# Minibinder mutations against a bacterial DUF2007 domain-containing protein

The target is a DUF2007 domain-containing protein from Bacteria.

Target sequence: MSVVAVYRPMDEVEARAILAYLKGEGIRAELRVFHNPWEISWLEGRSWGEILVLEEDSERARTVIEDFLSLTSQDEESQKEPPDVS

Starting binder: NEKEEEEEEEEEEERLRRLMRRYFERTYERGRRYLRVFIKAKVPAEAFREFIEGLENKLEPVKGFGSEELYEEFRELVKEAKKKLEKLEKEEAQ

A model of the two together, with the target as the first chain:
Amino acid sequence: MSVVAVYRPMDEVEARAILAYLKGEGIRAELRVFHNPWEISWLEGRSWGEILVLEEDSERARTVIEDFLSLTSQDEESQKEPPDVS
Amino acid sequence: NEKEEEEEEEEEEERLRRLMRRYFERTYERGRRYLRVFIKAKVPAEAFREFIEGLENKLEPVKGFGSEELYEEFRELVKEAKKKLEKLEKEEAQ
């Protein structure tokens, strides 16, 4: 049984929010971290880490994540992604 | 060169302060968005509690770098989220 990456969060807050939502939907999920929390050298196409699920859950997890992100878009009091330094 | 070292120290301190302020602002702005979703959506209580506590653990150490207004907004939003959390925990315990 293998794991697959289904999402690449841009920061730890997003990562933890999605993990919480996935766990609430009954999906086993893990986080793979790429860097320490104090490093801010990131560019478009880079990510803080990856969200891993079992391959058998991958389609469901992607759907759940899309639903979550859609909900967060509807409550637009947020800014866009990281600052415009790219 | 001691003059240049003093100037470099001041610039580095200002850069660090700016970095910490940006960290607070980014973390709060994303966390605010997620909290508002969790307040309105159906979310399991345990997952909601873990997110709230995780966000508090990230913002409390750096609260001095954010604005007083943003931190007060955060505390008010957390109060609202915790009210919902208490309802969810009570309903799930039944």

All structures and binding changes here are computational predictions, not lab measurements.

## P44E and F51R

Carrying P44E and F51R, the binder is predicted to bind far worse than the starting design, our first reference. Binder P44, in a loop, originally rests against the target's G24, while F51 in helix 2 covers the target's V13, R16 and A17. The variant cannot be placed reliably on the target. Putting charges on these largely nonpolar contacts, one beside the positive R16, is a plausible cause, but either mutation could be responsible.

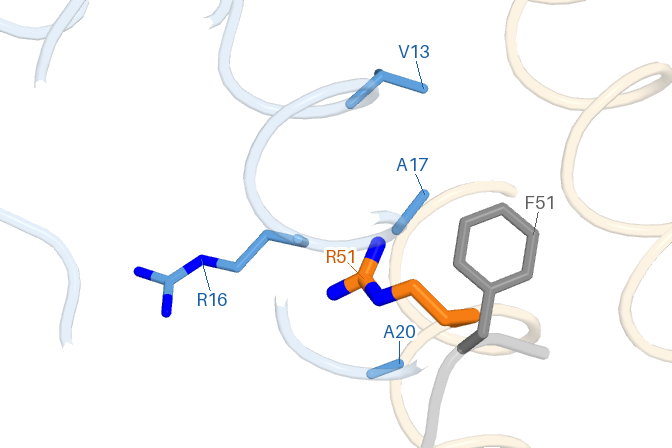
F51R near target V13, R16, A17 and A20, with the old side chain gray, the new one orange and target residues blue. Only one of the repeated predictions is pictured each time, with dashes for its possible hydrogen bonds; a bond that most other predictions lack is treated as absent in the text.

## R30K and Y34R

On this prediction, R30K with Y34R would make binding much weaker. In the reference's helix 1, R30 forms a salt bridge with target D11, and Y34 lies across target V13, E14, A17, F68 and T72. No dependable binding arrangement emerges for the variant. Lysine keeps the charge at 30, so I suspect the loss of the broad aromatic ring at 34.

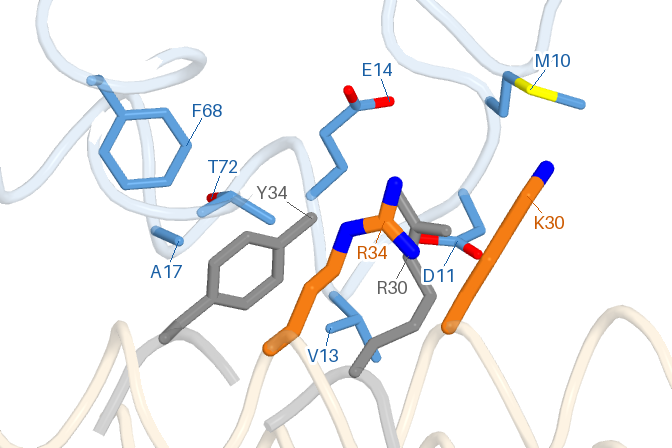
Y34R and R30K with target D11, V13, E14, A17, F68 and T72.

## A41R and K58M

A41R plus K58M on this target: a predicted improvement. Binder A41, in helix 1, has no consistent partner, whereas R41 hydrogen-bonds to target Y21, packs against Y21 and L71, and forms a salt bridge with D67. In helix 2, K58 pairs with target E12 but sits near the like-charged R16. M58 gives up both the attraction and the repulsion and settles against V13.

The binder also shifts. Its Y23 now touches target W42 and hydrogen-bonds to the M10 backbone, and its T27 hydrogen-bonds to D11. Either mutation could drive the gain, and both go into the new reference.

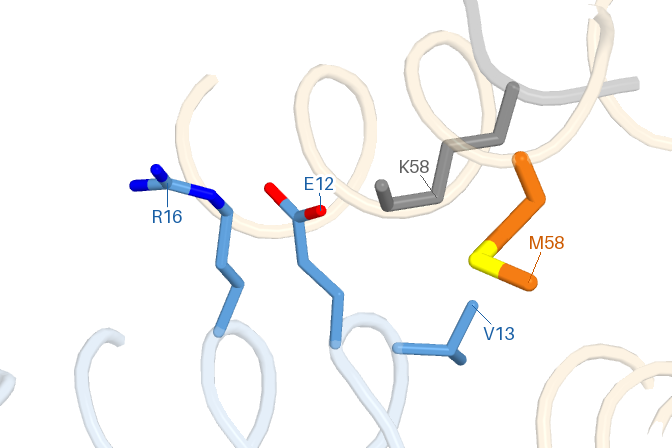
K58M beside target E12, V13 and R16.

## N57G

For N57G, the predicted verdict is an impaired binder. N57 in helix 2 lies against target E12 and hydrogen-bonds to it. Glycine hardly reaches E12, and binder E53 also loses its contact with target R16. The missing amide probably matters, and glycine may loosen the helix too. N57 stays.

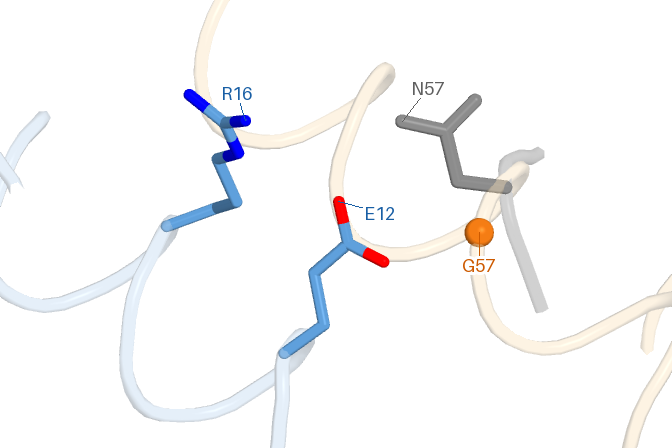
N57G beside target E12 and R16.

## E50N and F51K

The E50N/F51K variant is predicted to bind far less tightly than the reference. There, binder E50 forms a salt bridge with target R16 and packs against L19 and A20, while F51 covers A17. The variant's position on the target is too uncertain to read contacts from. It removes an acid and adds a base near R16, which looks like a poor electrostatic match. Both mutations are dropped.

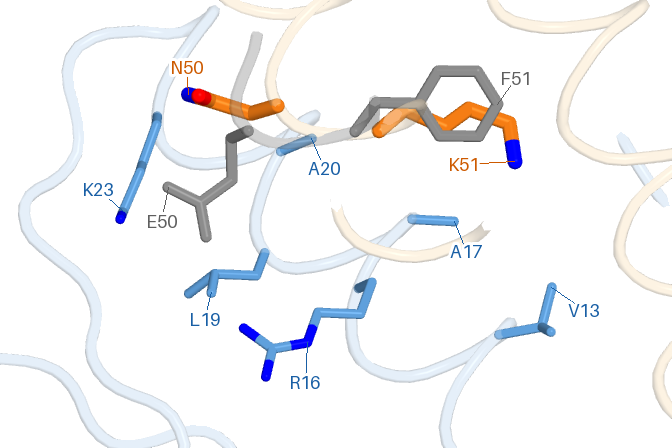
E50N and F51K facing target R16, A17, L19 and A20.

## M20L and R30N

It would seem that M20L with R30N leaves predicted affinity about where it was. Position 20 in helix 1 stays hydrophobic and switches partners from target L43 to W42. The shorter, neutral N30 loses arginine's salt bridge with target D11 and its packing against M10. Either both changes are minor or they cancel, and the reference is unchanged.

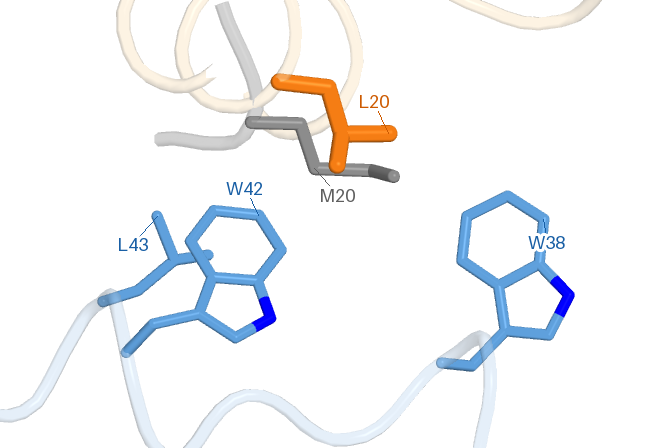
M20L near target W38, W42 and L43.

## L16I and F51Y

With L16I and F51Y, the binder is expected to bind much like the reference. Binder I16, in helix 1, only grazes target I40, which leucine packs against, and Y51 covers A17 just as phenylalanine does. Around target Y21, binder F38 gains a contact and V43 loses one, while binder Y23 loses its backbone hydrogen bond to M10. Neither mutation is kept, but position 51 appears to tolerate another aromatic ring.

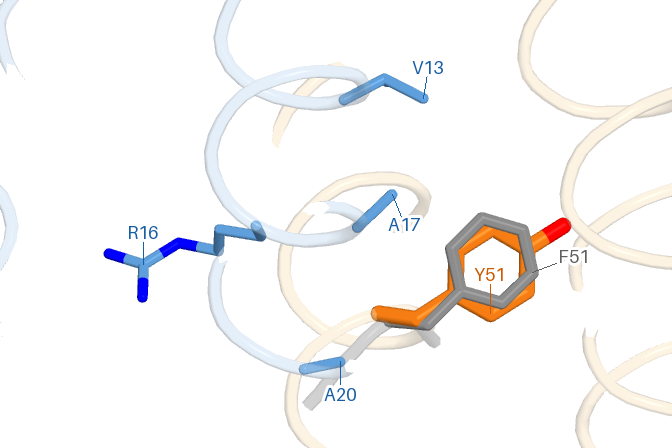
F51Y facing target V13, R16, A17 and A20.

## F38E and E53D

By this prediction, F38E with E53D would weaken binding. F38 in helix 1 covers the target's A17, A20 and F68, a nonpolar patch that glutamate scarcely engages. The shorter D53 in helix 2 nearly loses touch with target R16. Binder R41 also loses target D67 and L71, and V43 loses Y21. New contacts from binder Y34 to E14 and M58 to E12 apparently cannot compensate, so the pair is discarded.

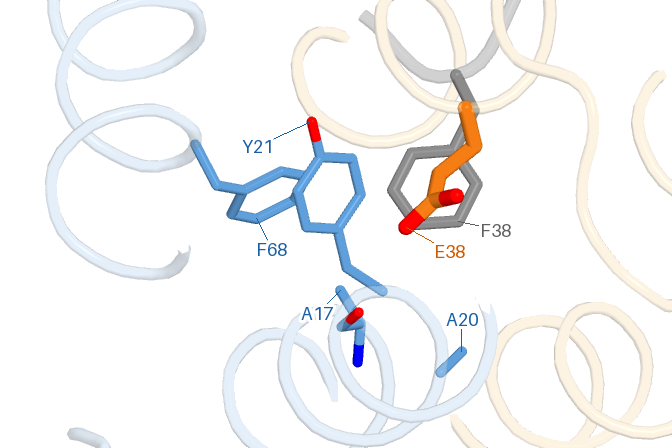
F38E against target A17, A20, Y21 and F68.

## R30N

R30N alone on this target: predicted to be a wash. The binder again loses its M10 contact and D11 salt bridge at this position, so these seem dispensable, perhaps because water competes for the charges. This also suggests that M20L has little effect in the earlier pairing. The reference keeps R30.

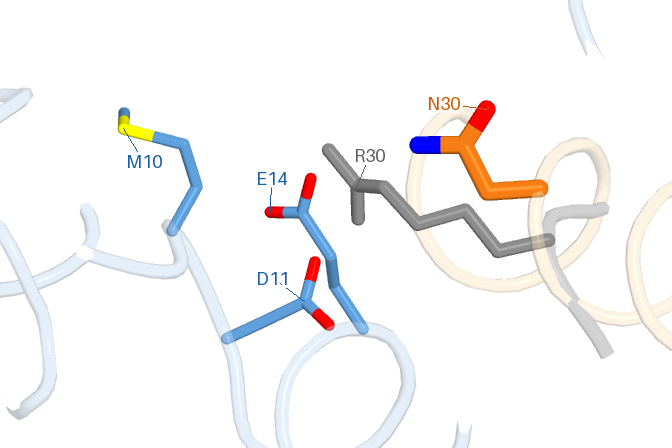
R30N near target M10, D11 and E14.

## Y34H and E50A

The computed verdict on Y34H with E50A is a poorer binder. The smaller H34 ring retains target E14, A17 and F68 but lets go of V13 and T72. A50 loses the salt bridge to target R16 and most of glutamate's packing, and binder E53 slips off R16 too. Both helices give up contact, so the cost cannot be assigned to one mutation. Neither is kept.

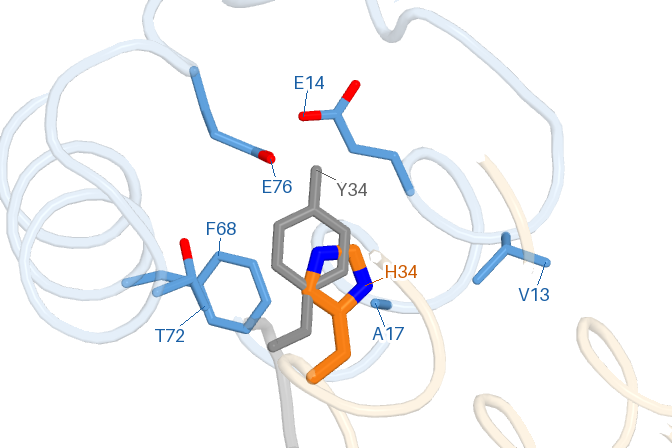
Y34H among target V13, E14, A17, F68 and T72.

## F38E

Taken alone, the F38E variant is predicted to bind less tightly than the reference. Glutamate only brushes the target's A17, A20, Y21 and F68, and binder R41 loses its Y21 hydrogen bond and D67 salt bridge. Binder Y34 again gains a hydrogen bond to E14. So F38E does harm without E53D, probably because the ring both covers a hydrophobic patch and helps seat this end of helix 1. F38 stays.

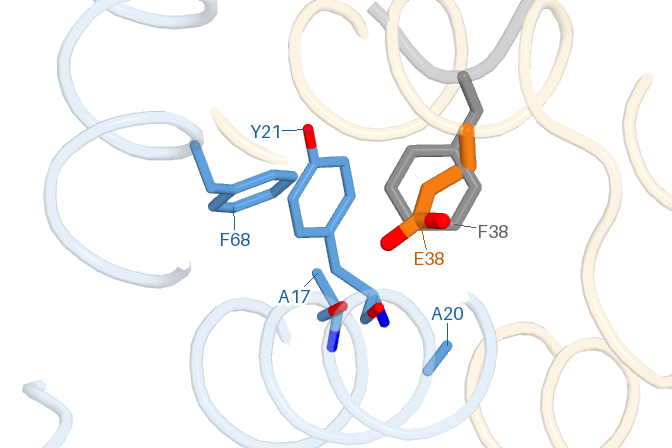
F38E on its own, facing target A17, A20, Y21 and F68.

## T27Y and F38Q

T27Y with F38Q would seem to leave predicted affinity far lower. Binder T27, in helix 1, sits against target D11 and V13 and hydrogen-bonds to D11. The variant has no reliable bound arrangement to inspect. Tyrosine may be too bulky for threonine's space, and glutamine, though uncharged, still takes the ring off target A17, A20 and F68. Both are discarded.

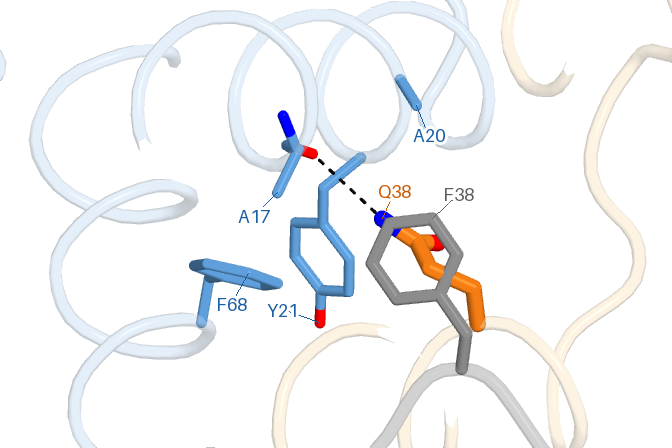
F38Q near target A17, A20, Y21 and F68.

## M20L and T27A

Carrying M20L and T27A, the binder is predicted to bind better than the reference. Binder L20 again trades target L43 for W42. A27 still touches target D11 but loses the hydrogen bond and the V13 contact, so the contacts do not readily explain the gain. Alanine's small size and preference for helices may help. M20L looks neutral alongside R30N, but T27A is not tested alone, so the credit stays with the pair, which enters the reference.

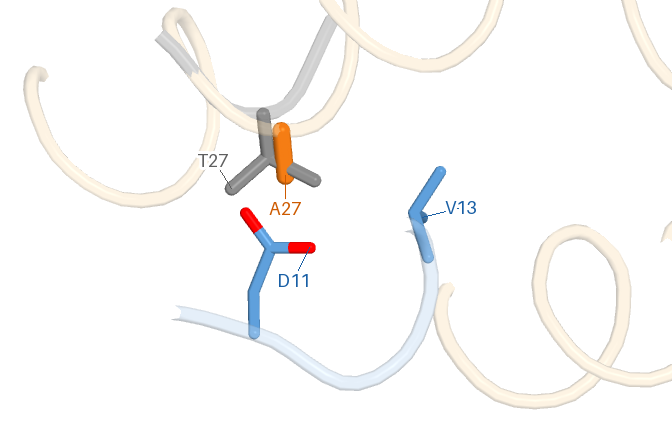
T27A beside target D11 and V13.

## V37A and F74R

On this prediction, V37A with F74R would make binding much weaker. V37 in helix 1 fits against target F68, L71 and T72, which alanine can hardly reach. F74 in helix 3 only grazes target V13, and R74 finds no lasting partner. The binder also loses the R36 salt bridge to target D75, along with packing from L19 to L43 and E50 to A20. A gap at 37 could explain this, but so could a charge at 74 disturbing the binder's own fold. The reference stands.

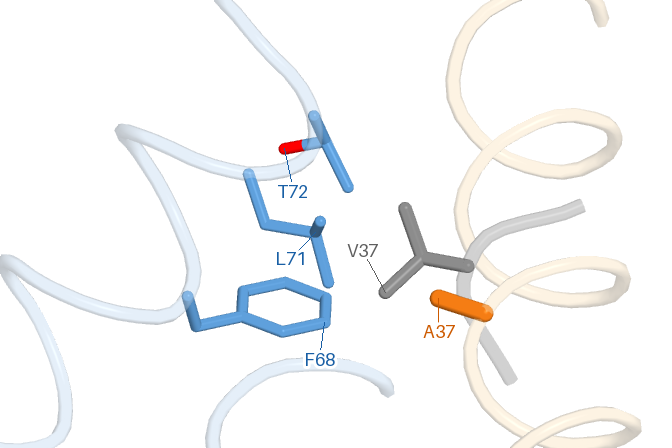
V37A facing target F68, L71 and T72.

## Y23E and R30K

Y23E plus R30K on this target: no real change expected. E23 in helix 1 still touches target W42 but loses D11 and the hydrogen bond to the M10 backbone. K30 gives up arginine's packing and forms salt bridges with both target D11 and E14. Neither is adopted. Lysine's acceptability here supports the suspicion that Y34R is the damaging half of R30K/Y34R.

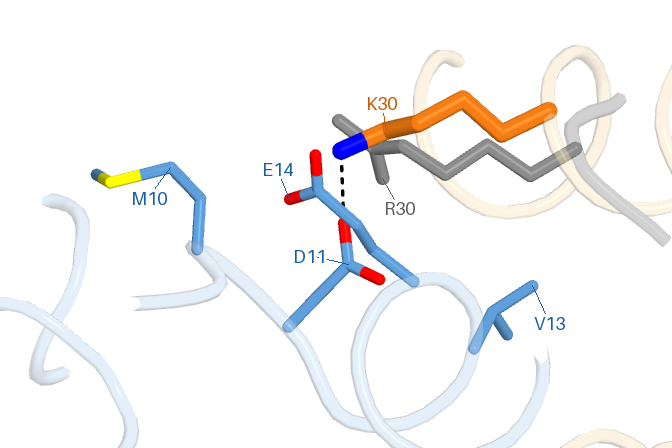
R30K near target M10, D11, V13 and E14.

## R33I

For R33I, the predicted verdict is an improved binder. R33 in helix 1 touches only target E76, whereas isoleucine packs against T72, D75 and E76. Binder R36 gains packing with D75 and Q79, and V37 with D75, although binder L19 loses target L43. Arginine might look like the natural partner for an acidic stretch, but it makes no salt bridge here. A compact, branched side chain seems to let the two helices fit together better. R33I joins the reference.

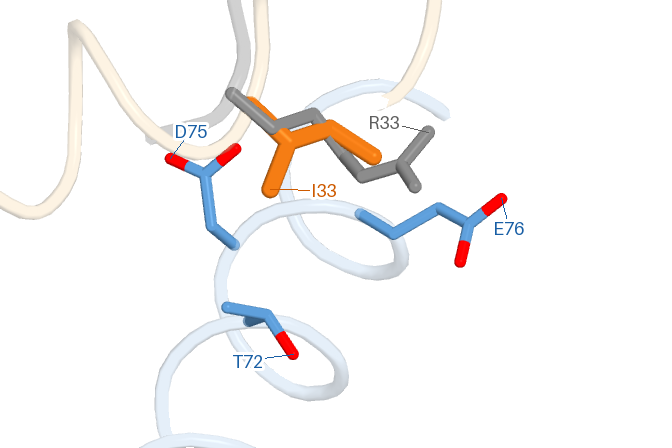
R33I against target T72, D75 and E76.

## Y23H and F65V

The Y23H/F65V variant is expected to bind about as tightly as the reference. Binder H23 keeps target W42 but loses D11, and position 65 in helix 2 has no regular target contact with either side chain. Binder A27 and V37 lose their contacts with target D11 and D75, respectively, at no evident cost. Neither mutation is kept.

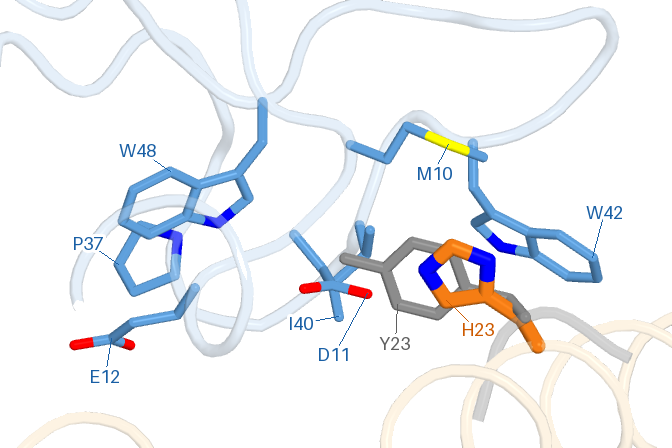
Y23H near target M10, D11, I40 and W42.

## What this target wants from a binder

The best design carries M20L, T27A, R33I, A41R and K58M. It is predicted to bind far better than the starting design, with a confidently modelled interface.

Final binder: NEKEEEEEEEEEEERLRRLLRRYFERAYERGRIYLRVFIKRKVPAEAFREFIEGLENMLEPVKGFGSEELYEEFRELVKEAKKKLEKLEKEEAQ

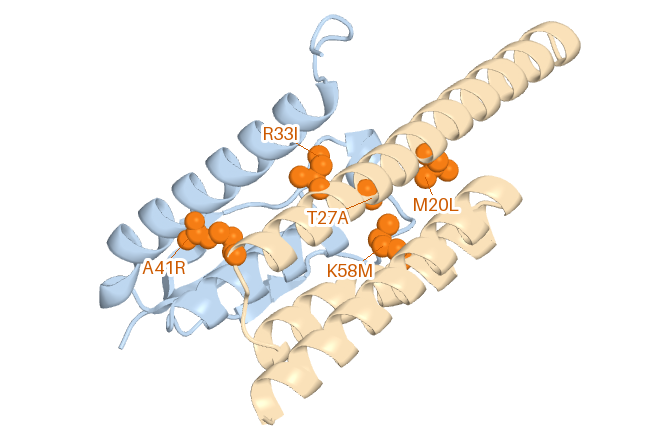
The final complex, with the target pale blue, the binder pale orange and side chains that differ from the start as orange spheres.

The predictions favor a hydrophobic center: binder Y34, V37 and F38 over the target's V13, A17, A20, F68, L71 and T72, with an aromatic ring at 51 against A17. Branched I33 extends this packing along the target's T72 to E76 stretch. Only F38 and I33 have single-mutation support, and the rest is inferred from pairs.

Around that center, the predictions favor polar side chains that reach a partner: binder N57 to target E12, E50 to R16 and K23, and R41 to Y21. R41 is favored together with nonpolar M58 against V13, and small A27 together with L20 against W42. Binder positions 23 and 30 appear tolerant, despite their hydrogen bonds and salt bridges.

The things to avoid, on these predictions, are glycine at binder position 57, charged or polar replacements for F38, and probably charge at 34 or 51, a smaller side chain at 34 or 37, bulk at 27 and loss of the acid at 50.